Client: A histidine sits in a loop of my target, just ahead of an alanine and two leucines. What does a nanobody need to bind there? The protein belongs to a HicA family toxin-antitoxin system from Streptococcaceae.

Target: MGKEKELQKIKDNPKSVTPERLESLCKKYGFMWKQGTNHSITSHALLEESYPIPRHKPIKPVYVKKVIKMIEKVIELEEGLSDER

Starting nanobody: DVQLVESGGGLVQPGGSLRLSCAASGRTRGIIAMGWFRQAPGKEREFVVAITAVKTFPDAVSLEGRFTISRDNAKNTVYLQINSLRPEDTAVYYCASTKTGDADALYRPDAYDYWGQGTLVTVSS

A model of the two together, with the target as the first chain:
Amino acid sequence: MGKEKELQKIKDNPKSVTPERLESLCKKYGFMWKQGTNHSITSHALLEESYPIPRHKPIKPVYVKKVIKMIEKVIELEEGLSDER
Amino acid sequence: DVQLVESGGGLVQPGGSLRLSCAASGRTRGIIAMGWFRQAPGKEREFVVAITAVKTFPDAVSLEGRFTISRDNAKNTVYLQINSLRPEDTAVYYCASTKTGDADALYRPDAYDYWGQGTLVTVSS
């Protein structure tokens, strides 16, 4: 519940999203988040490529929107994997 | 709450092949990866190979590509094809599943939440 609501809130308002808030959301969806010197890098085993995000506060909306699309792709792929209940 | 059942182990001659199966059932929602590990007598459990919906993870032991993983999503089943078997491949082979999305963790047993009972592969010398 909390992660789905948080995802929608960030989708609705991608401005003013802090790196900490985006990191928290990514981790709730199983992403790895590694902090580097100039960029953070997020990745997931269901995605082919990792994604670097500049370490600015707030994160520019273009990066937030890309990360949201990555999370949505993971959700889509997870649904395809768990046809049994 | 996830049950993993391995099958296909047995006694084979050097140079032979085996296909191991692992069927997953129960609460399989959220499984991100399934993998194969093996444990030879007196040794620690070691990673063989893993698979997600999109790719395989080949940090295989020095096996020259003799181990191939595949999956059948319709049956929640993964397979391990073992070719050109050697006596040092003798081990109990374990299937495991994980909900982690951390690709680097897939190589470690501690990242896997559920384990099968194991199936014994014996390669005669």

Consultant: Every structure and binding outcome here is computed from models, not measured. Numbering runs sequentially along each chain, without an antibody scheme, and all mutations are in the nanobody.

Client: Take Arg29 to Gln with Leu106 to Phe. In CDR1, Arg29 forms a salt bridge with target Glu79 and rests against Ser82; in CDR3, Leu106 grazes target Ala45. Would this variant bind less well?

Consultant: No, it is predicted to bind about as well, and the start remains the running best. Its pose is uncertain, but that salt bridge seems dispensable.

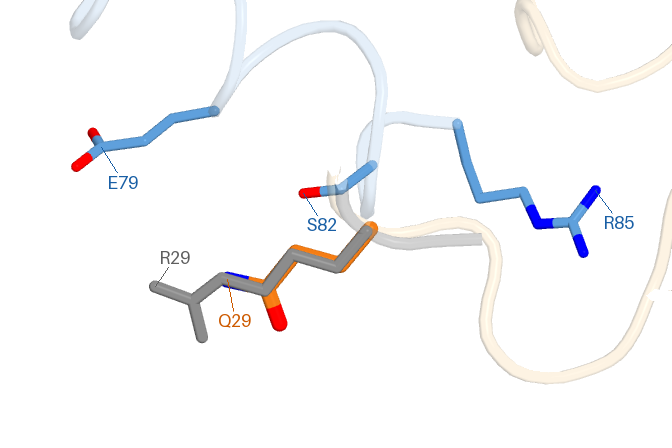
Arg29 to Gln, with the old side chain gray, the new one orange, and target Glu79, Ser82 and Arg85 blue. Only one of the repeated predictions is pictured each time, with dashes for its possible hydrogen bonds; the text goes by what most predictions agree on, which may be fewer bonds.

Client: Ile32 lies against target His44, Leu46 and Glu78, and Gly101 shares a backbone hydrogen bond with target Ala45. Is binding preserved, improved or reduced following Ile32 to Leu with Gly101 to Ala?

Consultant: Reduced, in the prediction. No reliable pose emerges to show which mutation is responsible.

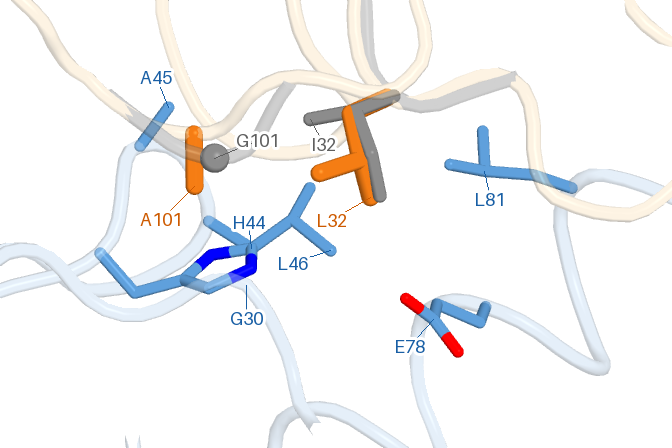
Ile32 to Leu and Gly101 to Ala, overlaid on the earlier pose near target His44, Ala45 and Leu46.

Client: How do Lys55 to Arg and Asp102 to Gly affect the bound state? Lys55, in CDR2, brushes target Ala45, Leu47 and Glu48, while Asp102 rests on target Met32.

Consultant: The modelled complex is destabilised, with no dependable geometry. Glycine may give up the Met32 contact or loosen CDR3.

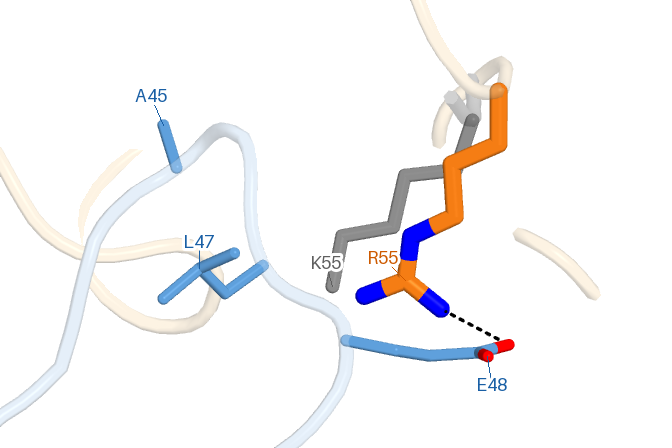
Lys55 to Arg beside target Ala45, Leu47 and Glu48.

Client: Characterise Phe57 to Leu with Gly101 to Gln. Phe57 skims target Ala45, the backbone partner of Gly101.

Consultant: Unfavourable: predicted binding suffers. Glutamine might fit poorly beside the target loop, but the pose is unresolved and either mutation could be responsible.

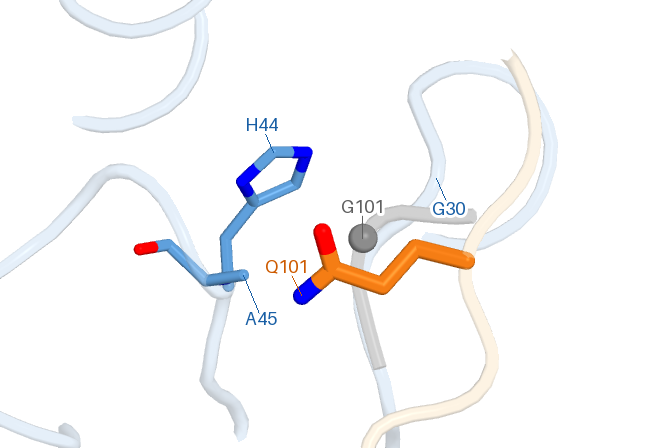
Gly101 to Gln, overlaid on the earlier pose near target Gly30, His44 and Ala45.

Client: Would pairing Ile32 to Leu with Asp102 to Gly weaken binding? Ile32 contacts target His44, Leu46 and Glu78, and Asp102 contacts target Met32.

Consultant: Yes, weaker binding is expected, with no clear pose. Both mutations recur in losing pairs, but neither is seen alone.

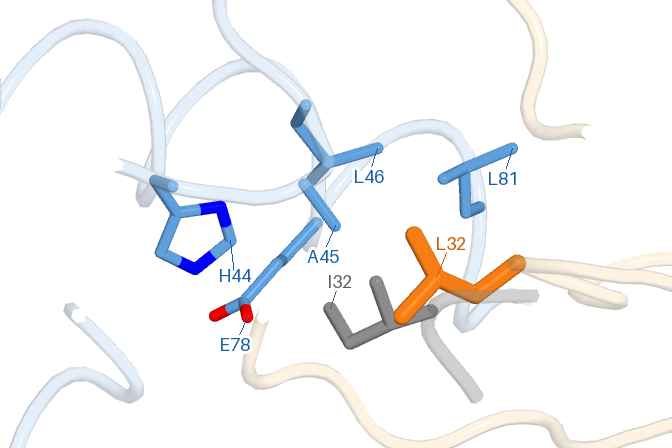
Ile32 to Leu beside target His44, Leu46 and Glu78.

Client: Is binding preserved, improved or reduced following Lys55 to Arg with Ala103 to Met? Lys55 lightly touches target Ala45, Leu47 and Glu48, and Ala103 sits against that same alanine.

Consultant: Predicted binding improves, making this the running best. Arg55 hydrogen-bonds to the backbone of target Leu47, and Met103 covers target Ser43, His44 and Ala45. Binder Phe57 also settles against Ala45, while binder Gly101 and Asp102 gain backbone bonds to target Gly30. Greater reach probably helps both new side chains, though the credit cannot be divided.

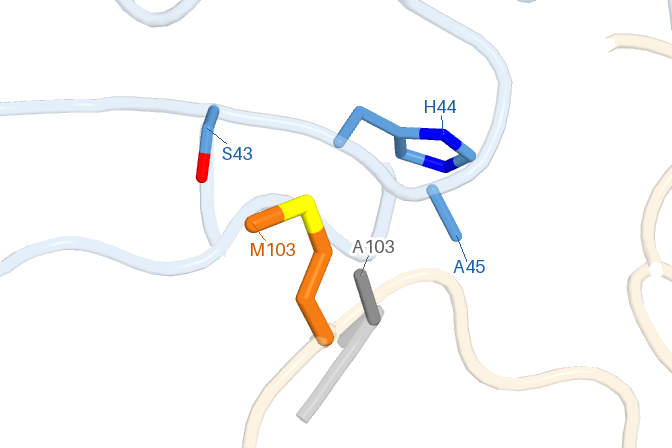
Ala103 to Met beside target Ser43, His44 and Ala45.

Client: How do Arg29 to Tyr and Asp104 to Gly affect that complex? Arg29 now only grazes target Ser82, and Asp104 forms a salt bridge with target Lys34.

Consultant: The computed bound state is greatly destabilised. Without a trustworthy pose, I can only suggest the lost charge pair or a floppier CDR3.

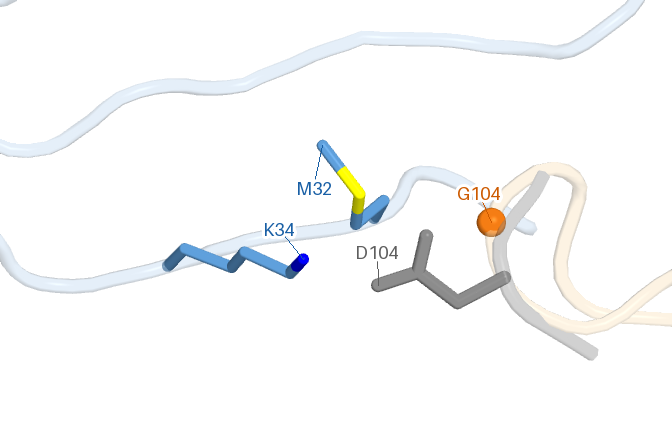
Asp104 to Gly, overlaid on the earlier pose near target Met32 and Lys34.

Client: Characterise Arg55 to Asp with Asp102 to Glu. Arg55 bonds to the target backbone at Leu47; Asp102 does so at Gly30 and touches target Met32.

Consultant: Very unfavourable: predicted binding falls sharply, and the pose is uncertain. An aspartate side chain cannot donate arginine's hydrogen bond and may be repelled by target Glu48.

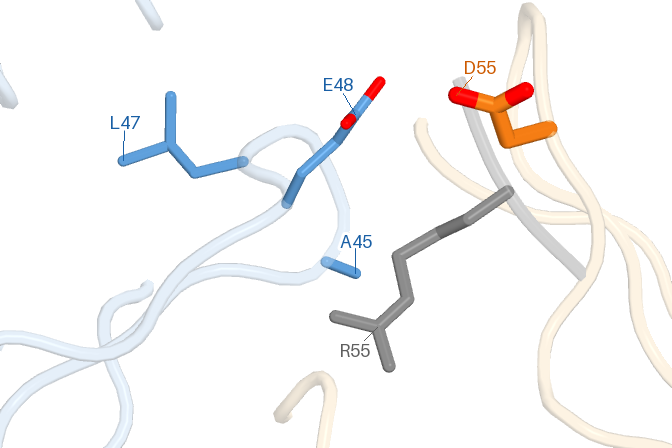
Arg55 to Asp, overlaid on the earlier pose near target Ala45, Leu47 and Glu48.

Client: Would Gly101 to Thr alone bind less well than the running best? The glycine has backbone bonds with target Gly30 and Ala45.

Consultant: No, it is predicted to bind far better and becomes the running best. The pose shifts, and Thr101 hydrogen-bonds to target Glu78, nestles against Leu46 and bonds through its backbone to His44. Threonine's hydroxyl and methyl seem to suit this mixed polar and greasy spot. Alanine and glutamine lack that compact combination, though both came with other mutations.

Elsewhere, binder Val54 gains target Leu47 and Glu48, and binder Arg29 bonds to the backbone of target Glu84. Binder Ile32 leaves Leu46 and Glu78, and Asp102 loses its Gly30 bond.

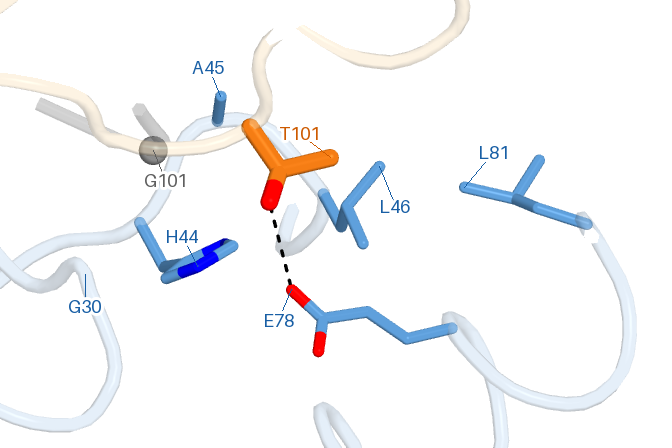
Gly101 to Thr beside target His44, Leu46 and Glu78.

Client: Arg55 now rests on target Ala45 and bonds to Ser50 and the Leu47 backbone, while binder Leu106 skims Ala45. Is binding preserved, improved or reduced following Arg55 to Val with Leu106 to Gly?

Consultant: Greatly reduced in the model, with no settled pose. Valine cannot make those side-chain hydrogen bonds, and glycine may also slacken CDR3.

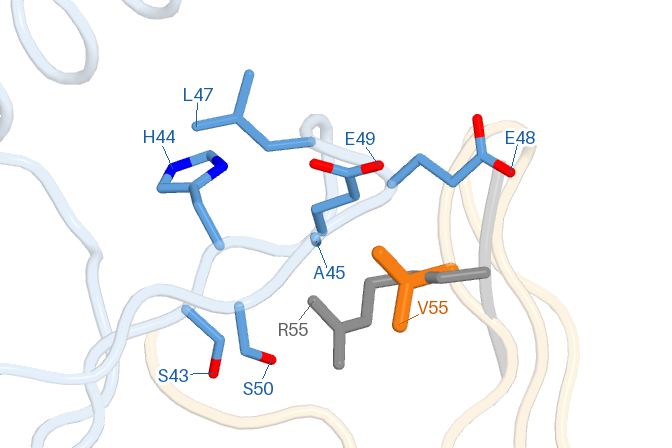
Arg55 to Val, overlaid on the earlier pose near target Ala45, Leu47 and Ser50.

Client: What is the impact of Ile32 to Arg with Lys99 to Ser? Ile32 leans on target Leu81, and Lys99, in CDR3, has no consistent target contact.

Consultant: The modelled bound state is stabilised, and both mutations carry forward. Arg32 keeps the Leu81 contact, while Ser99 finds no steady partner. Binder Arg29 loses its bond to target Glu84, and binder Asp104 loses a salt bridge with target Lys27, so the contacts do not explain the gain.

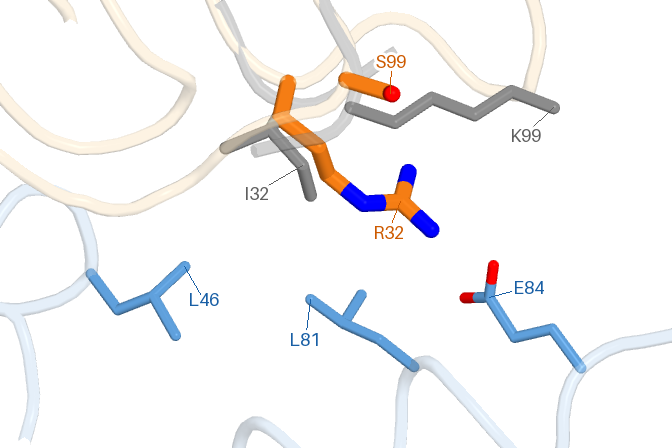
Ile32 to Arg and Lys99 to Ser, with target Leu46, Leu81 and Glu84.

Client: Characterise Thr52 to Tyr. This CDR2 threonine sits against target Ala45 and hydrogen-bonds to its backbone.

Consultant: Strongly unfavourable for predicted binding. No reliable pose emerges, but tyrosine's ring is probably too bulky and holds its hydroxyl too far out to keep the bond.

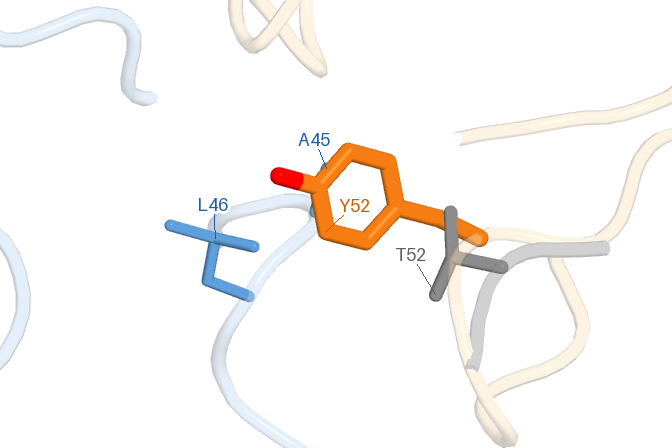
Thr52 to Tyr, overlaid on the earlier pose near target Ala45 and Leu46.

Client: Would Phe57 to Ile with Asp102 to Asn bind less well? Phe57 now has no steady target contact, and Asp102 just brushes target Gly30.

Consultant: No, it is expected to bind better and becomes the running best. Ile57 also lacks a steady partner, and Asn102 only grazes target Lys27 and Gly30, leaving the gain unexplained.

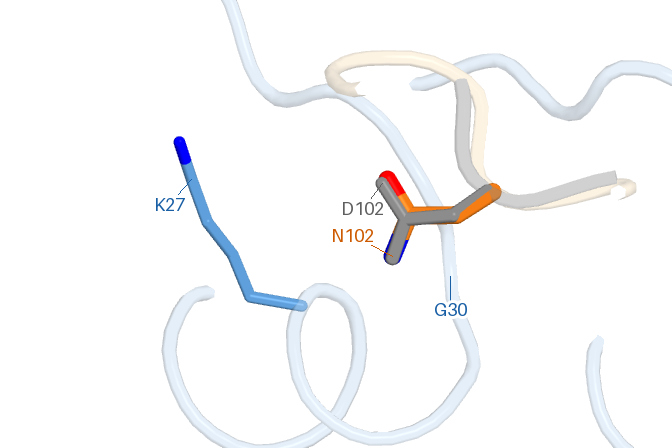
Asp102 to Asn beside target Lys27 and Gly30.

Client: Arg32 now adds a salt bridge with target Glu84 to its Leu81 contact, and Tyr107, in CDR3, lies on target Met32. Is binding preserved, improved or reduced following Arg32 to Lys with Tyr107 to Asn?

Consultant: Predicted binding is much reduced, and the pose is unclear. Lysine keeps the charge, so the loss may reflect arginine's reach, tyrosine's ring against methionine, or both.

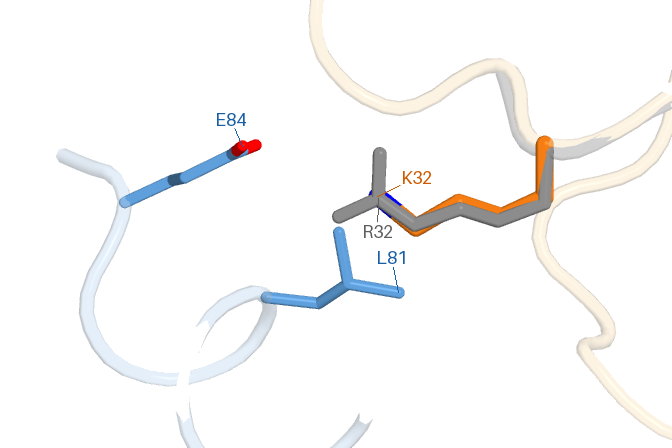
Arg32 to Lys, overlaid on the earlier pose near target Leu81 and Glu84.

Client: How does Asn102 to Ala affect the bound state? The asparagine lightly touches target Lys27 and Gly30.

Consultant: It is greatly destabilised in the model. Ala102 still grazes Gly30, and binder Arg55 even gains a bond to the backbone of target His44. The contacts hardly account for this; perhaps asparagine supports the shape of CDR3.

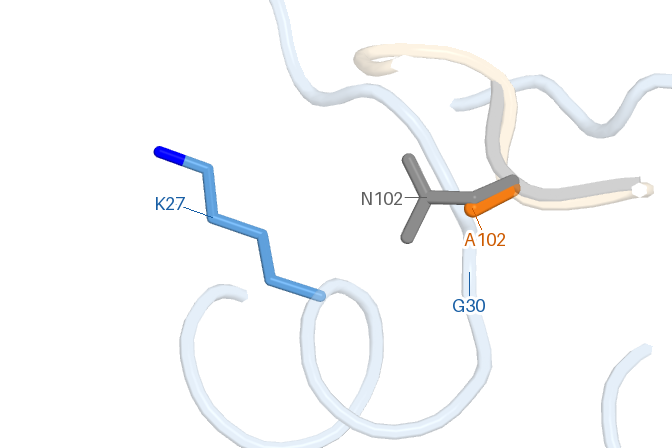
Asn102 to Ala beside target Lys27 and Gly30.

Client: Characterise Arg55 to Leu alone. The arginine contacts target Ala45 and bonds to Leu47 and Ser50.

Consultant: Very unfavourable: computed binding suffers badly, with no dependable pose. Leucine offers packing but no side-chain hydrogen bonds, which suggests that arginine's polar tip matters.

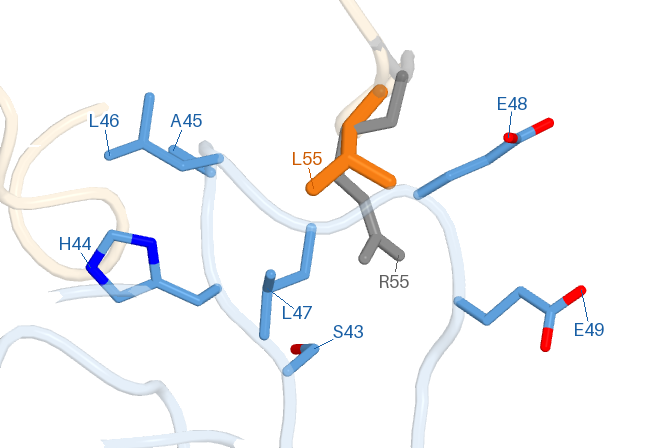
Arg55 to Leu, overlaid on the earlier pose near target Ala45, Leu47 and Glu48.

Client: Would Arg55 to Pro with Asp104 to Leu bind less well? Arg55 has those same partners, while Asp104 now forms a salt bridge with target Lys27 and touches Met32.

Consultant: Yes, far less well by prediction. The new contacts are uncertain, but both polar side chains disappear, and proline may distort CDR2.

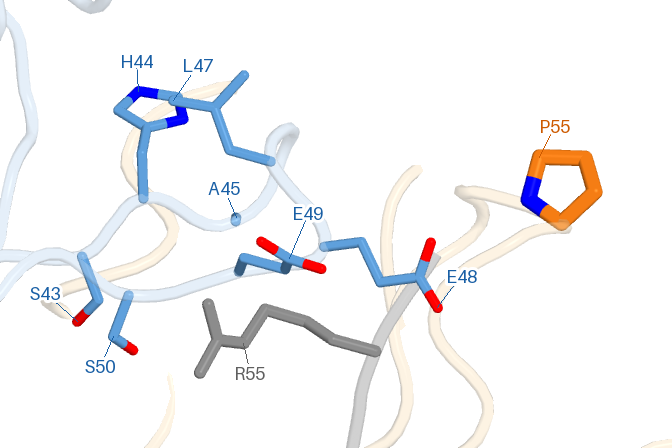
Arg55 to Pro, overlaid on the earlier pose near target Ala45, Leu47 and Ser50.

Client: Is binding preserved, improved or reduced following Thr101 to Asp with Tyr107 to Asp? Thr101 touches target Leu46 and bonds to Glu78, and Tyr107 covers target Met32.

Consultant: A steep reduction is predicted, without a credible pose. Asp101 would probably repel Glu78, and Asp107 seems a poor partner for a greasy methionine.

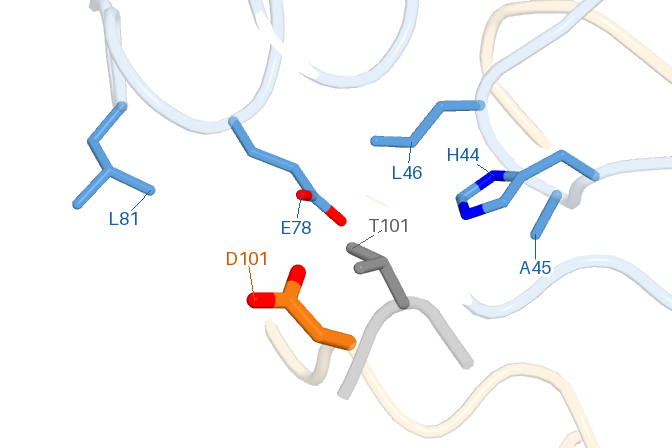
Thr101 to Asp beside target His44, Leu46 and Glu78.

Client: What is the impact of Val54 to Lys with Arg55 to Phe? Val54 lies along target Leu46, Leu47 and Glu48, and Arg55 engages target Ala45, Leu47 and Ser50.

Consultant: The modelled complex is greatly destabilised and its geometry unresolved. Lysine may push a charge against the leucines, while phenylalanine cannot replace arginine's hydrogen bonds.

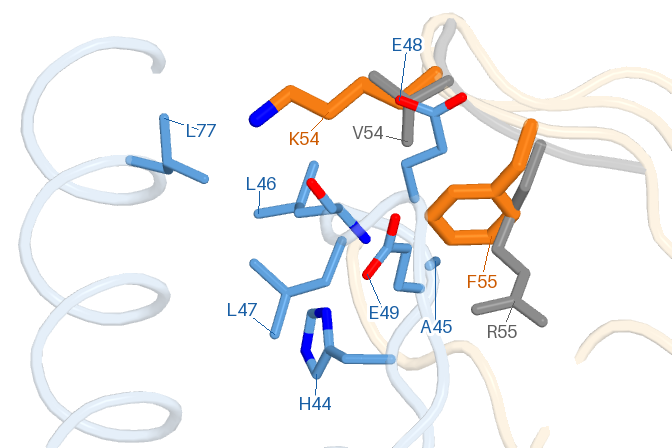
Val54 to Lys and Arg55 to Phe, overlaid on the earlier pose near target Leu46, Leu47 and Glu48.

Client: Which design is best overall?

Consultant: The one combining Ile32 to Arg, Lys55 to Arg, Phe57 to Ile, Lys99 to Ser, Gly101 to Thr, Asp102 to Asn and Ala103 to Met. It is predicted to bind far better than the start, with a confidently modelled interface.

Its sequence: DVQLVESGGGLVQPGGSLRLSCAASGRTRGIRAMGWFRQAPGKEREFVVAITAVRTIPDAVSLEGRFTISRDNAKNTVYLQINSLRPEDTAVYYCASTSTTNMDALYRPDAYDYWGQGTLVTVSS

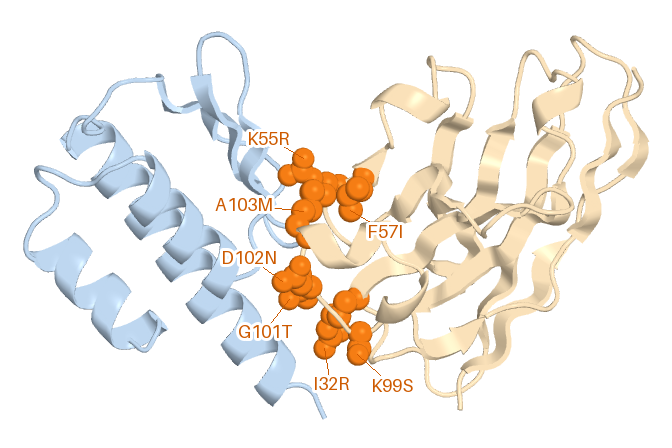
The final complex, with the target pale blue, the binder pale orange and the side chains that differ from the start as orange spheres.

Client: So what does this target want from a binder?

Consultant: The predictions favour gripping the target loop from His44 to Ser50 with both CDR2 and CDR3. The clearest single gain is a small, hydroxyl-bearing threonine at binder position 101, meeting target Leu46 and Glu78. In CDR2 they favour a compact Thr52 bonding to the backbone of target Ala45, a hydrophobic Val54 against the leucines, and a long hydrogen-bond donor, Arg55, reaching target Leu47 and Ser50.

Around that core, binder Met103 and Tyr107 supply nonpolar surface for target Met32, while binder Arg32 and Asp104 pair with target Glu84 and Lys27 respectively. The evidence for those residues, and for Val54, comes only from paired mutations. Binder Asn102 looks worth keeping despite its faint contacts.

The predictions argue against a bulky ring at 52, hydrophobic or acidic replacements at 55 and alanine at 102. Less certainly, they disfavour acids at 101 and 107 and removing the charge at 104.